# Reading a Nanobody Interface on a CynR-Type Regulator

## The starting design and its footprint

The target is an HTH-type transcriptional regulator CynR from Silicimonas sp., possibly one domain of the full protein. Helix-turn-helix proteins of this kind bind DNA. The binder is a nanobody, a single antibody domain that usually grips its target through three loops, CDR1 to CDR3. Every structure and binding effect described here is computed, not measured, and could be mistaken.

Target sequence: MNPLTMKHLRYFEALARLGHFGRAAEDCAITQPALSMQIRELEEIVGAPLVERAARQIRLTALGEDFAARARDPARGRRAG

Starting nanobody: QVQLQESGGGLVQAGGSLRLSCKASGIIFRLYNMTWYRQAPGKERELVALITSNGFDFTVDSVKGRFTISRDNVQNTVYLEMNNLKPEDTAVYYCNARLPRRRLNYWGQGTQVTVSS

Here is the predicted structure of the unmutated complex.
């Protein structure tokens, strides 16, 4: 089983905010390969891409944009609900 | 034999409500991540809502505040409660069960939701 963790959410939030794998990895105090692995795991959990990797600059998919909003406030309402 | 059976679809006027159900058999339901997708005619299938085995839920922005996903691990059922329905919500809704580490992925046959103005 591959449960969704707070680490997945924190790392994805950083990537969404900073727009760069390298800068996000530095912000999270991990290596870039480690960040990339965690983002791929998150995409497997969600079942769809969150990041478009074709461009030099990071772009989120439409789903990735929606998920980033959720990742910024992961505890609100869902645990209670 | 793995089976996901959706129910609860139908025709409803805008502003109305529907509750979709998806009952699973042949899997250990509590271990699976459950997702609702939808596909409108001529459009690509899109993720609508997700609930993980450990209870994290997510809905896409276009249905946020209107749709709620939930699961019942005793009844092996995932639900999609749809309120304030709009014509844009018209689609076939599909239930999906995923266990990513085992690369297991199952689909239901879909249930039609039609929202008239």
């Amino acid at each position: 089983m591959n449960p969704l963790t707070m680490k997945h959410l924190r790392y994805f939030e950083a990537l969404a905010r900073l727009g760069h794998f390298g800068r996000a990895a530095e912000d999270c105090a991990i290596t870039q390969p480690a960040l990339s692995m965690q983002i791929r795991e998150l995409e497997e959990i969600v079942g769809a891409p969150l990041v478009e990797r074709a461009a030099r600059q990071i772009r989120l998919t439409a789903l990735g944009e929606d998920f980033a909003a959720r990742a910024r406030d992961p505890a609100r309402g869902r645990r209670a609900g | 034999q793995v089976q996901l059976q959706e129910s609860g679809g139908g025709l409803v006027q805008a502003g109305g409500s529907l509750r979709l159900s998806c009952k699973a058999s042949g899997i250990i339901f509590r271990l699976y991540n459950m997702t609702w997708y939808r596909q409108a005619p001529g459009k690509e299938r899109e993720l609508v809502a997700l609930i993980t085995s450990n209870g994290f839920d997510f809905t896409v922005d276009s249905v946020k505040g209107r749709f709620t996903i939930s699961r019942d691990n005793v009844q092996n059922t995932v639900y999609l409660e749809m309120n304030n329905l709009k014509p844009e919500d018209t689609a076939v809704y599909y239930c999906n069960a995923r266990l990513p580490r085992r690369r297991l992925n199952y689909w239901g046959q879909g249930t039609q939701v039609t929202v008239s103005s």

Numbering runs sequentially along each chain, so it may differ from standard antibody schemes.

In the starting model, the nanobody's CDR2 lies at the center. Its Phe56 sits among the target's Leu4, Leu9, Phe67 and Arg70, and its Phe58 rests on the target's Leu63, Asp66, Phe67 and Arg70. The binder's Asp57 forms a salt bridge with the target's Arg70, while Leu50 meets Val46, Thr52 meets Leu4, and Asn54 hydrogen-bonds to the backbone of Leu4. In CDR3, the binder's Arg98 hydrogen-bonds to the backbone of the target's Glu44, Pro100 lies against Glu44 and Ile45, and Arg101 against Asn2. CDR1 contributes Leu31, which touches the target's Met1.

## CDR1 and CDR2 at the target's first residues

Trial 1 combines Leu31Asp with Gly55Tyr. Leu31 rests on the target's Met1; Gly55 has no steady partner. The pair is more likely to bind, by the model, and becomes the working design. Asp31 only grazes Met1, and Tyr55 finds no lasting contact, so the contacts do not explain the gain. One possible reason is that a charged residue suits an exposed position better than a greasy one, though the two substitutions are not separated.

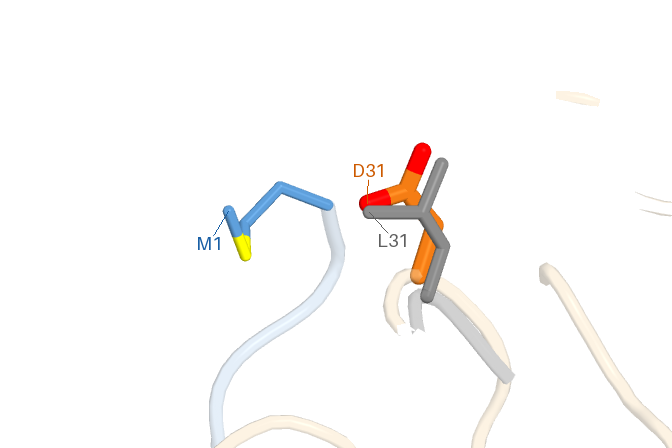
Close-up of Leu31Asp beside the target's Met1, with the old side chain in gray, the new one in orange and the target in blue. Dashes in these pictures mark polar contacts in a single prediction; a bond that most other predictions lack is treated as absent in the text.

Trial 2 makes one substitution, Thr52Asn, in CDR2. Thr52 lies against the target's Leu4. The change is strongly disfavored by the calculation, and the working design stays as it was. With Asn52 the model cannot settle on a trustworthy placement. Asparagine is more polar than threonine and probably a poorer neighbor for a leucine.

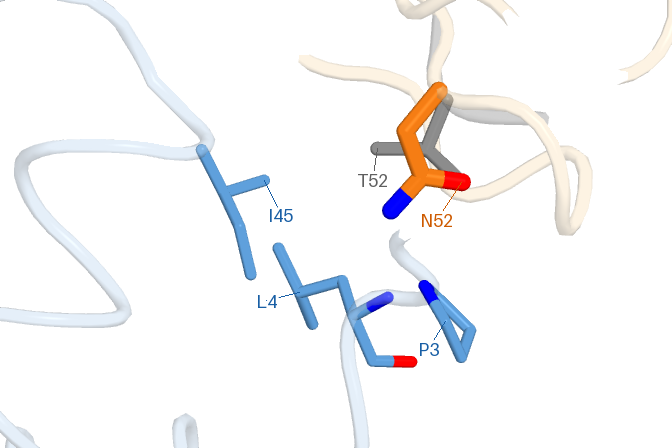
Close-up of Thr52Asn, laid onto the earlier design's pose, near the target's Pro3, Leu4 and Ile45.

## CDR3 beside Glu44 and Asn2

Trial 3 brings together Asp31Ile, Tyr55Gly and Pro100Val. In the working design Asp31 grazes the target's Met1, Tyr55 has no steady contact, and Pro100 lies against Glu44. The trio is inferior by the score and is not kept. Ile31 regains contact with Met1, and Val100 reaches both Glu44 and Ile45, yet these extra contacts bring no predicted benefit. Touching Met1 with a greasy side chain may therefore be worth little, although three changes are mixed here.

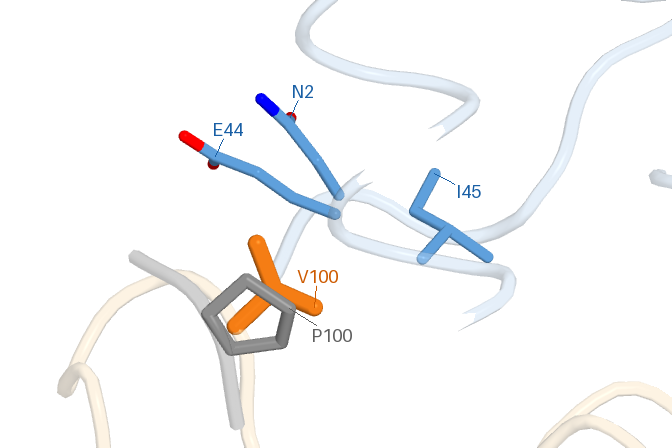
Close-up of Pro100Val near the target's Asn2, Glu44 and Ile45.

Trial 4 pairs Asn33Ser with Arg101Lys. Asn33, in CDR1, brushes the target's Asn2 and Ile45; Arg101, in CDR3, packs against Asn2. The pair is predicted to be harmless, with no real change either way, and the working design stands. Ser33 still brushes Ile45, while Lys101 moves its contact to Met1. Both substitutions are chemically mild: serine remains polar, and lysine keeps arginine's positive charge.

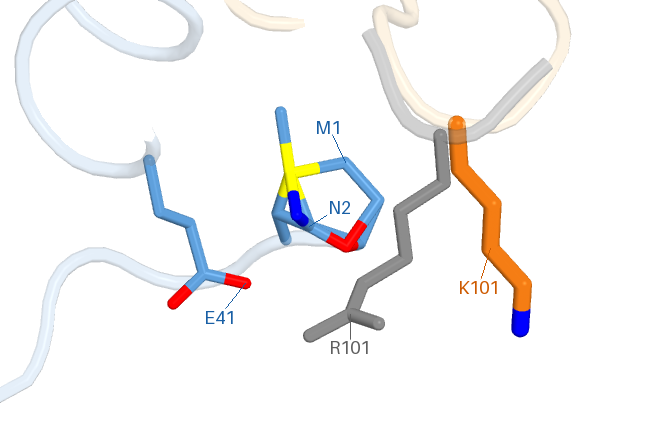
Close-up of Arg101Lys near the target's Met1, Asn2 and Glu41.

## The CDR2 tip against Pro3 and Leu4

Trial 5 tests Ser53Lys alone. Ser53 is a small residue lightly touching the target's Met1 and Pro3. The substitution is predicted to be very harmful and is dropped. The model loses confidence in where the binder sits. A long, charged lysine likely fits poorly where a small side chain lay beside nonpolar neighbors.

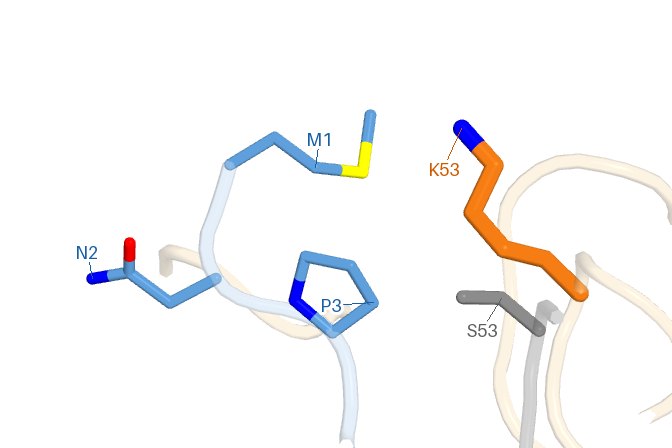
Close-up of Ser53Lys near the target's Met1, Asn2 and Pro3.

Trial 6 joins Asn54Asp and Pro100Ala. Asn54 packs against the target's Pro3 and hydrogen-bonds to the backbone of Leu4, while Pro100 lies on Glu44. This version is less likely to bind, by the model, so the working design is unchanged. Asp54 gains a salt bridge with the target's Arg78 but gives up both earlier contacts; Ala100 touches Glu44 and Ile45. The new charge pairing apparently does not make up for what is lost, though Pro100Ala may share the blame.

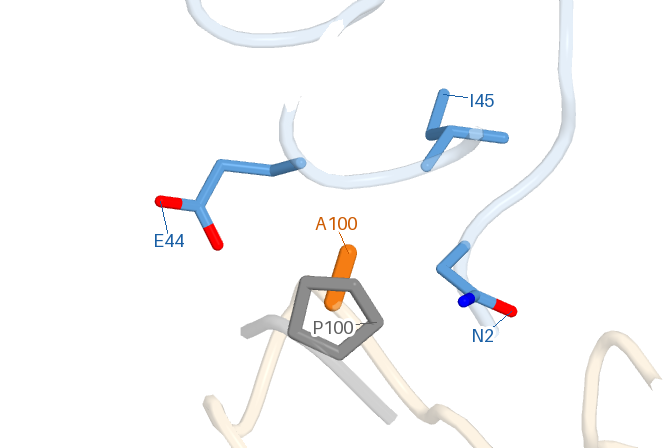
Close-up of Pro100Ala near the target's Asn2, Glu44 and Ile45.

## CDR1 and its neighbors near Ile45

Trial 7 combines Asn33Arg and Tyr55Lys. Asn33 brushes the target's Asn2 and Ile45, and Tyr55 has no steady contact. The score puts the pair far below the working design, which remains in place. No reliable placement emerges for either new residue. Arginine is much larger than asparagine and carries a charge, which may not suit the space beside Ile45, but the role of Lys55 cannot be separated.

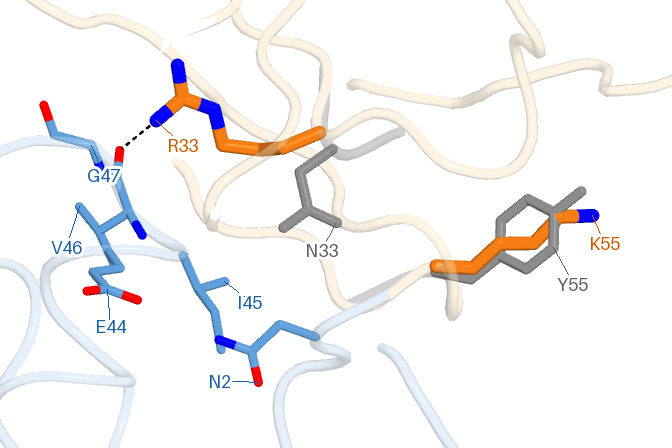
Close-up of Asn33Arg and Tyr55Lys, with the target's Asn2, Glu44, Ile45, Val46 and Gly47.

Trial 8 has three substitutions: Asn33Thr, Ser53Thr and Pro100Ser. Asn33 brushes the target's Asn2 and Ile45, Ser53 brushes Met1 and Pro3, and Pro100 packs on Glu44. The trio is favored by the calculation and is carried forward as the new working design. Ser100 keeps its contact with Glu44 and adds a hydrogen bond to Asn2. Thr33 still grazes Ile45, and Thr53 lightly meets Met1, Asn2 and Pro3. The added hydrogen bond is a plausible contributor, but no single change can claim the gain.

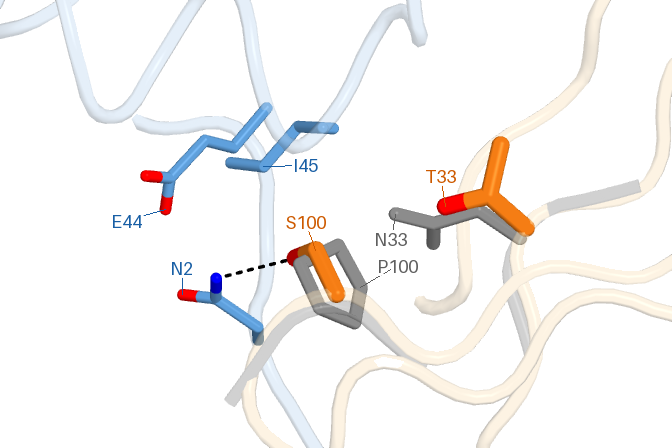
Close-up of Pro100Ser and Asn33Thr near the target's Asn2, Glu44 and Ile45.

Trial 9 changes only Arg30Lys, in CDR1. Arg30 makes slight contact with the target's Met1. The result is level with the working design, which is retained. Lys30 grazes Met1 in the same way, and the positive charge is preserved, which probably explains the small effect. Elsewhere, the binder's Arg101 loses a hydrogen bond to the backbone of Met1, without a clear predicted cost.

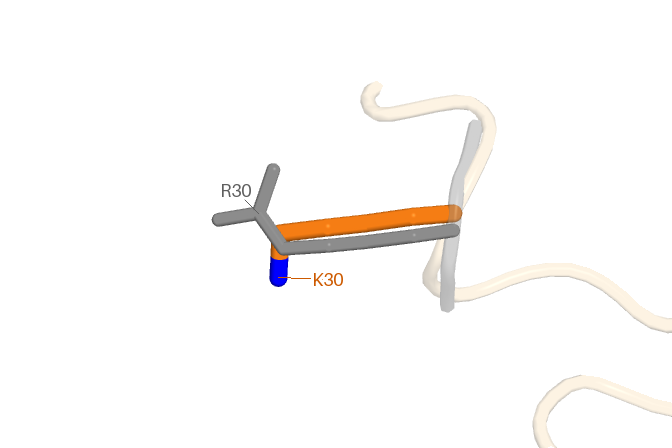
Close-up of Arg30Lys, where no target residue is close enough to be drawn.

## The core contacts around Val46, Phe67 and Glu44

Trial 10 pairs Leu50Gly with Arg98Lys. Leu50 packs on the target's Val46; Arg98 hydrogen-bonds to the backbone of Glu44 and lies against Gly47. The pair is far inferior by the score and is discarded. The predicted pose becomes unreliable. Glycine has no side chain with which to cover Val46, a likely part of the loss, although Lys98 is also involved.

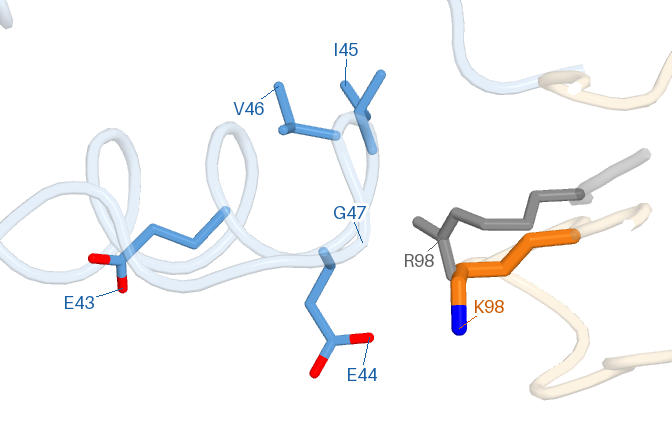
Close-up of Arg98Lys near the target's Glu43, Glu44, Ile45, Val46 and Gly47.

Trial 11 brings Phe56Trp and Ser100Gln. Phe56 is surrounded by the target's Leu4, Leu9, Phe67 and Arg70, while Ser100 hydrogen-bonds to Asn2 and touches Glu44. The combination is much less likely to bind, by the model, and the working design holds. Neither new residue has a dependable position. Both replacements are larger than the originals, so crowding is a reasonable guess.

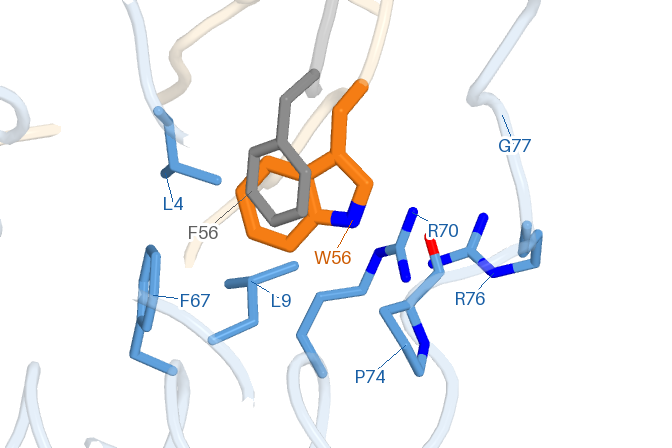
Close-up of Phe56Trp near the target's Leu4, Leu9, Phe67, Arg70, Pro74, Arg76 and Gly77.

Trial 12 combines Leu50Gln and Ser100Ala. Leu50 covers the target's Val46, and Ser100 bonds to Asn2 while resting on Glu44. The calculation heavily disfavors this pair, and it is not adopted. Again the model offers no firm pose. Glutamine puts a polar group where leucine met valine, and alanine cannot make serine's side-chain hydrogen bonds; either could matter.

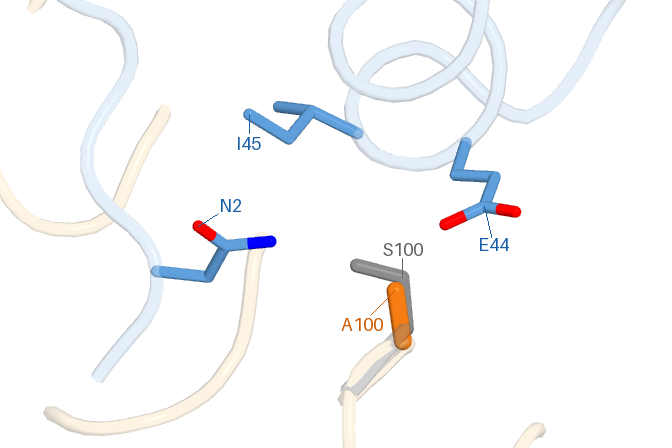
Close-up of Ser100Ala, laid onto the earlier design's pose, near the target's Asn2, Glu44 and Ile45.

Trial 13 joins Asn54Tyr and Arg98Asn. Asn54 packs on the target's Pro3 and hydrogen-bonds to the backbone of Leu4; Arg98 reaches the backbone of Glu44 and touches Gly47. Together the changes are predicted to be severely harmful, and the working design stays. The binder's placement is no longer well defined. Tyrosine is far bulkier than asparagine, and asparagine is shorter than arginine and uncharged, so both sites may suffer.

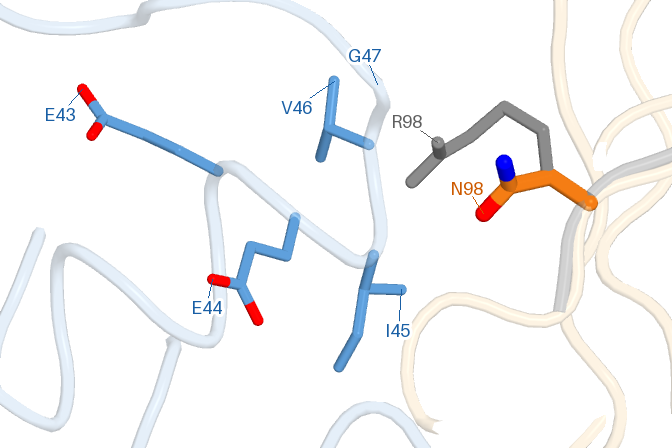
Close-up of Arg98Asn, laid onto the earlier design's pose, near the target's Glu43, Glu44, Ile45, Val46 and Gly47.

## CDR3 and its reach across the target

Trial 14 makes three substitutions: Phe58Ile, Arg98Lys and Arg101Leu. Phe58 packs on the target's Leu63, Asp66, Phe67 and Arg70; Arg98 bonds to the backbone of Glu44 and touches Gly47; Arg101 bonds to the backbone of Met1. The trio falls far short of the working design by the score and is rejected. The whole pose shifts. Leu101 gains contacts with Glu44, Ala48 and Pro49, but Lys98 keeps only Gly47, Ile58 no longer meets Leu63, and the binder's Asp57 loses its salt bridge with Arg70. Losing polar anchors probably outweighs the new packing, though the cause cannot be assigned to one residue.

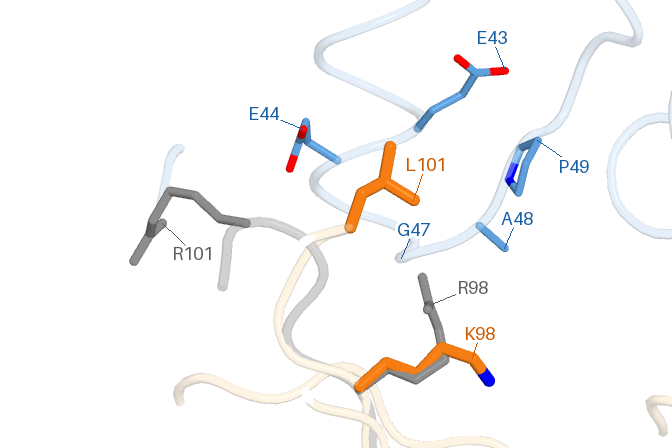
Close-up of Arg101Leu and Arg98Lys, with the old binder laid onto the new pose, near the target's Glu43, Glu44, Gly47, Ala48 and Pro49.

Trial 15 pairs Asn54Ser with Ser100Thr. Asn54 packs on the target's Pro3 and bonds to the backbone of Leu4; Ser100 bonds to Asn2 and rests on Glu44. The pair is predicted to be very harmful and goes no further. Ser54 only skims Leu4, Arg79 and Ala80, while Thr100 keeps Glu44 but not the bond to Asn2. Arg101's bond to the Met1 backbone also disappears. The shared loss of hydrogen bonds is the likeliest reason, even though both replacements are polar.

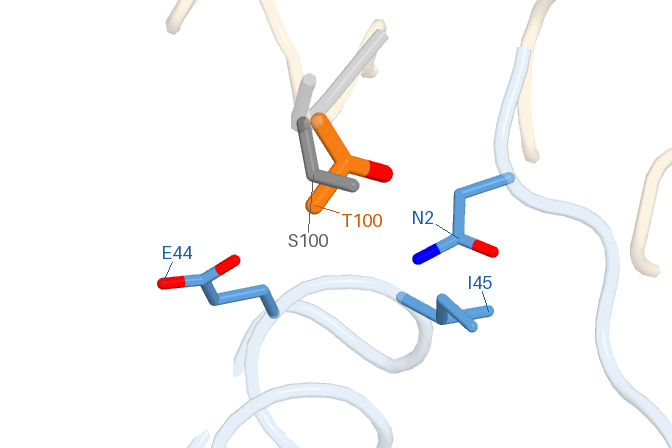
Close-up of Ser100Thr near the target's Asn2, Glu44 and Ile45.

Trial 16 makes a single CDR3 substitution, Leu99Asp. Leu99 has no steady contact with the target. The change is superior by the score and enters the working design. Asp99 has no steady contact either, so the interface does not explain the gain. Replacing an exposed greasy residue with a charged one may simply suit the loop better.

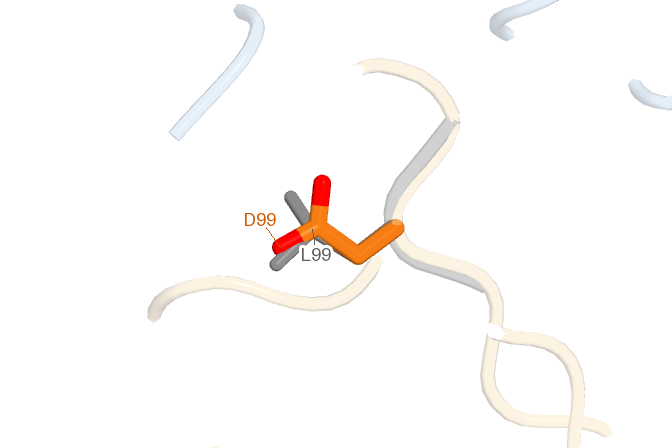
Close-up of Leu99Asp, where no target residue is close enough to be drawn.

The overall best design is therefore the one carrying Asp31, Thr33, Thr53, Tyr55, Asp99 and Ser100. By the model, it is far more likely to bind than the starting nanobody.

Final nanobody: QVQLQESGGGLVQAGGSLRLSCKASGIIFRDYTMTWYRQAPGKERELVALITTNYFDFTVDSVKGRFTISRDNVQNTVYLEMNNLKPEDTAVYYCNARDSRRRLNYWGQGTQVTVSS

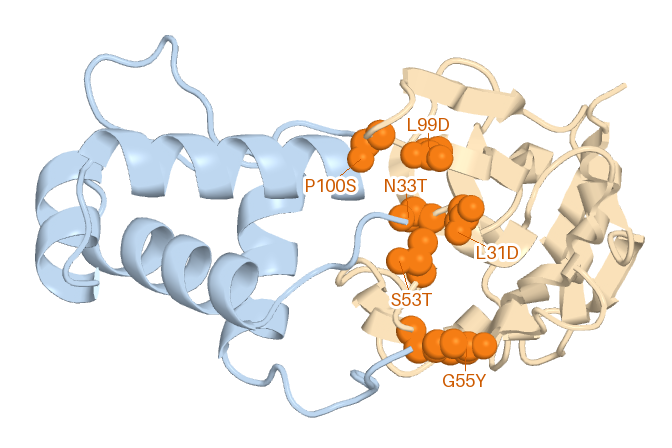
The whole final complex, with the target in pale blue, the binder in pale orange and the side chains that differ from the start as orange spheres.

## What this target wants from a binder

The predictions favor a greasy center with polar anchors around it. On the binder, Phe56 and Phe58 cover the target's Leu4, Leu9, Leu63 and Phe67, and Leu50 covers Val46. Every tested replacement at these positions scores far worse, but always alongside other changes. Position 52 gives a cleaner lesson: threonine suits Leu4, and asparagine alone is strongly disfavored.

Among the anchors, Asn54 and Arg98 each reach the target's backbone, and no tested substitute at either position does well, again only in combinations. Asp57 pairs with the target's Arg70 but is never varied. Position 101 seems to tolerate lysine; leucine appears only in a poor combination. Position 100 is best served by serine so far, while valine, alanine, glutamine and threonine all appear in losing sets.

Near Met1 and Pro3, position 53 should stay small: lysine alone is predicted to be very harmful, whereas threonine belongs to a favored trio. Position 33 accepts serine or threonine, while arginine appears only in a poor pair. At the rim, aspartate is favored at position 99 and probably suits position 31, even without firm contacts. The predictions thus advise against polar or missing side chains over Val46, bulk or long charges at snug sites, and trading a backbone hydrogen bond for a new contact elsewhere.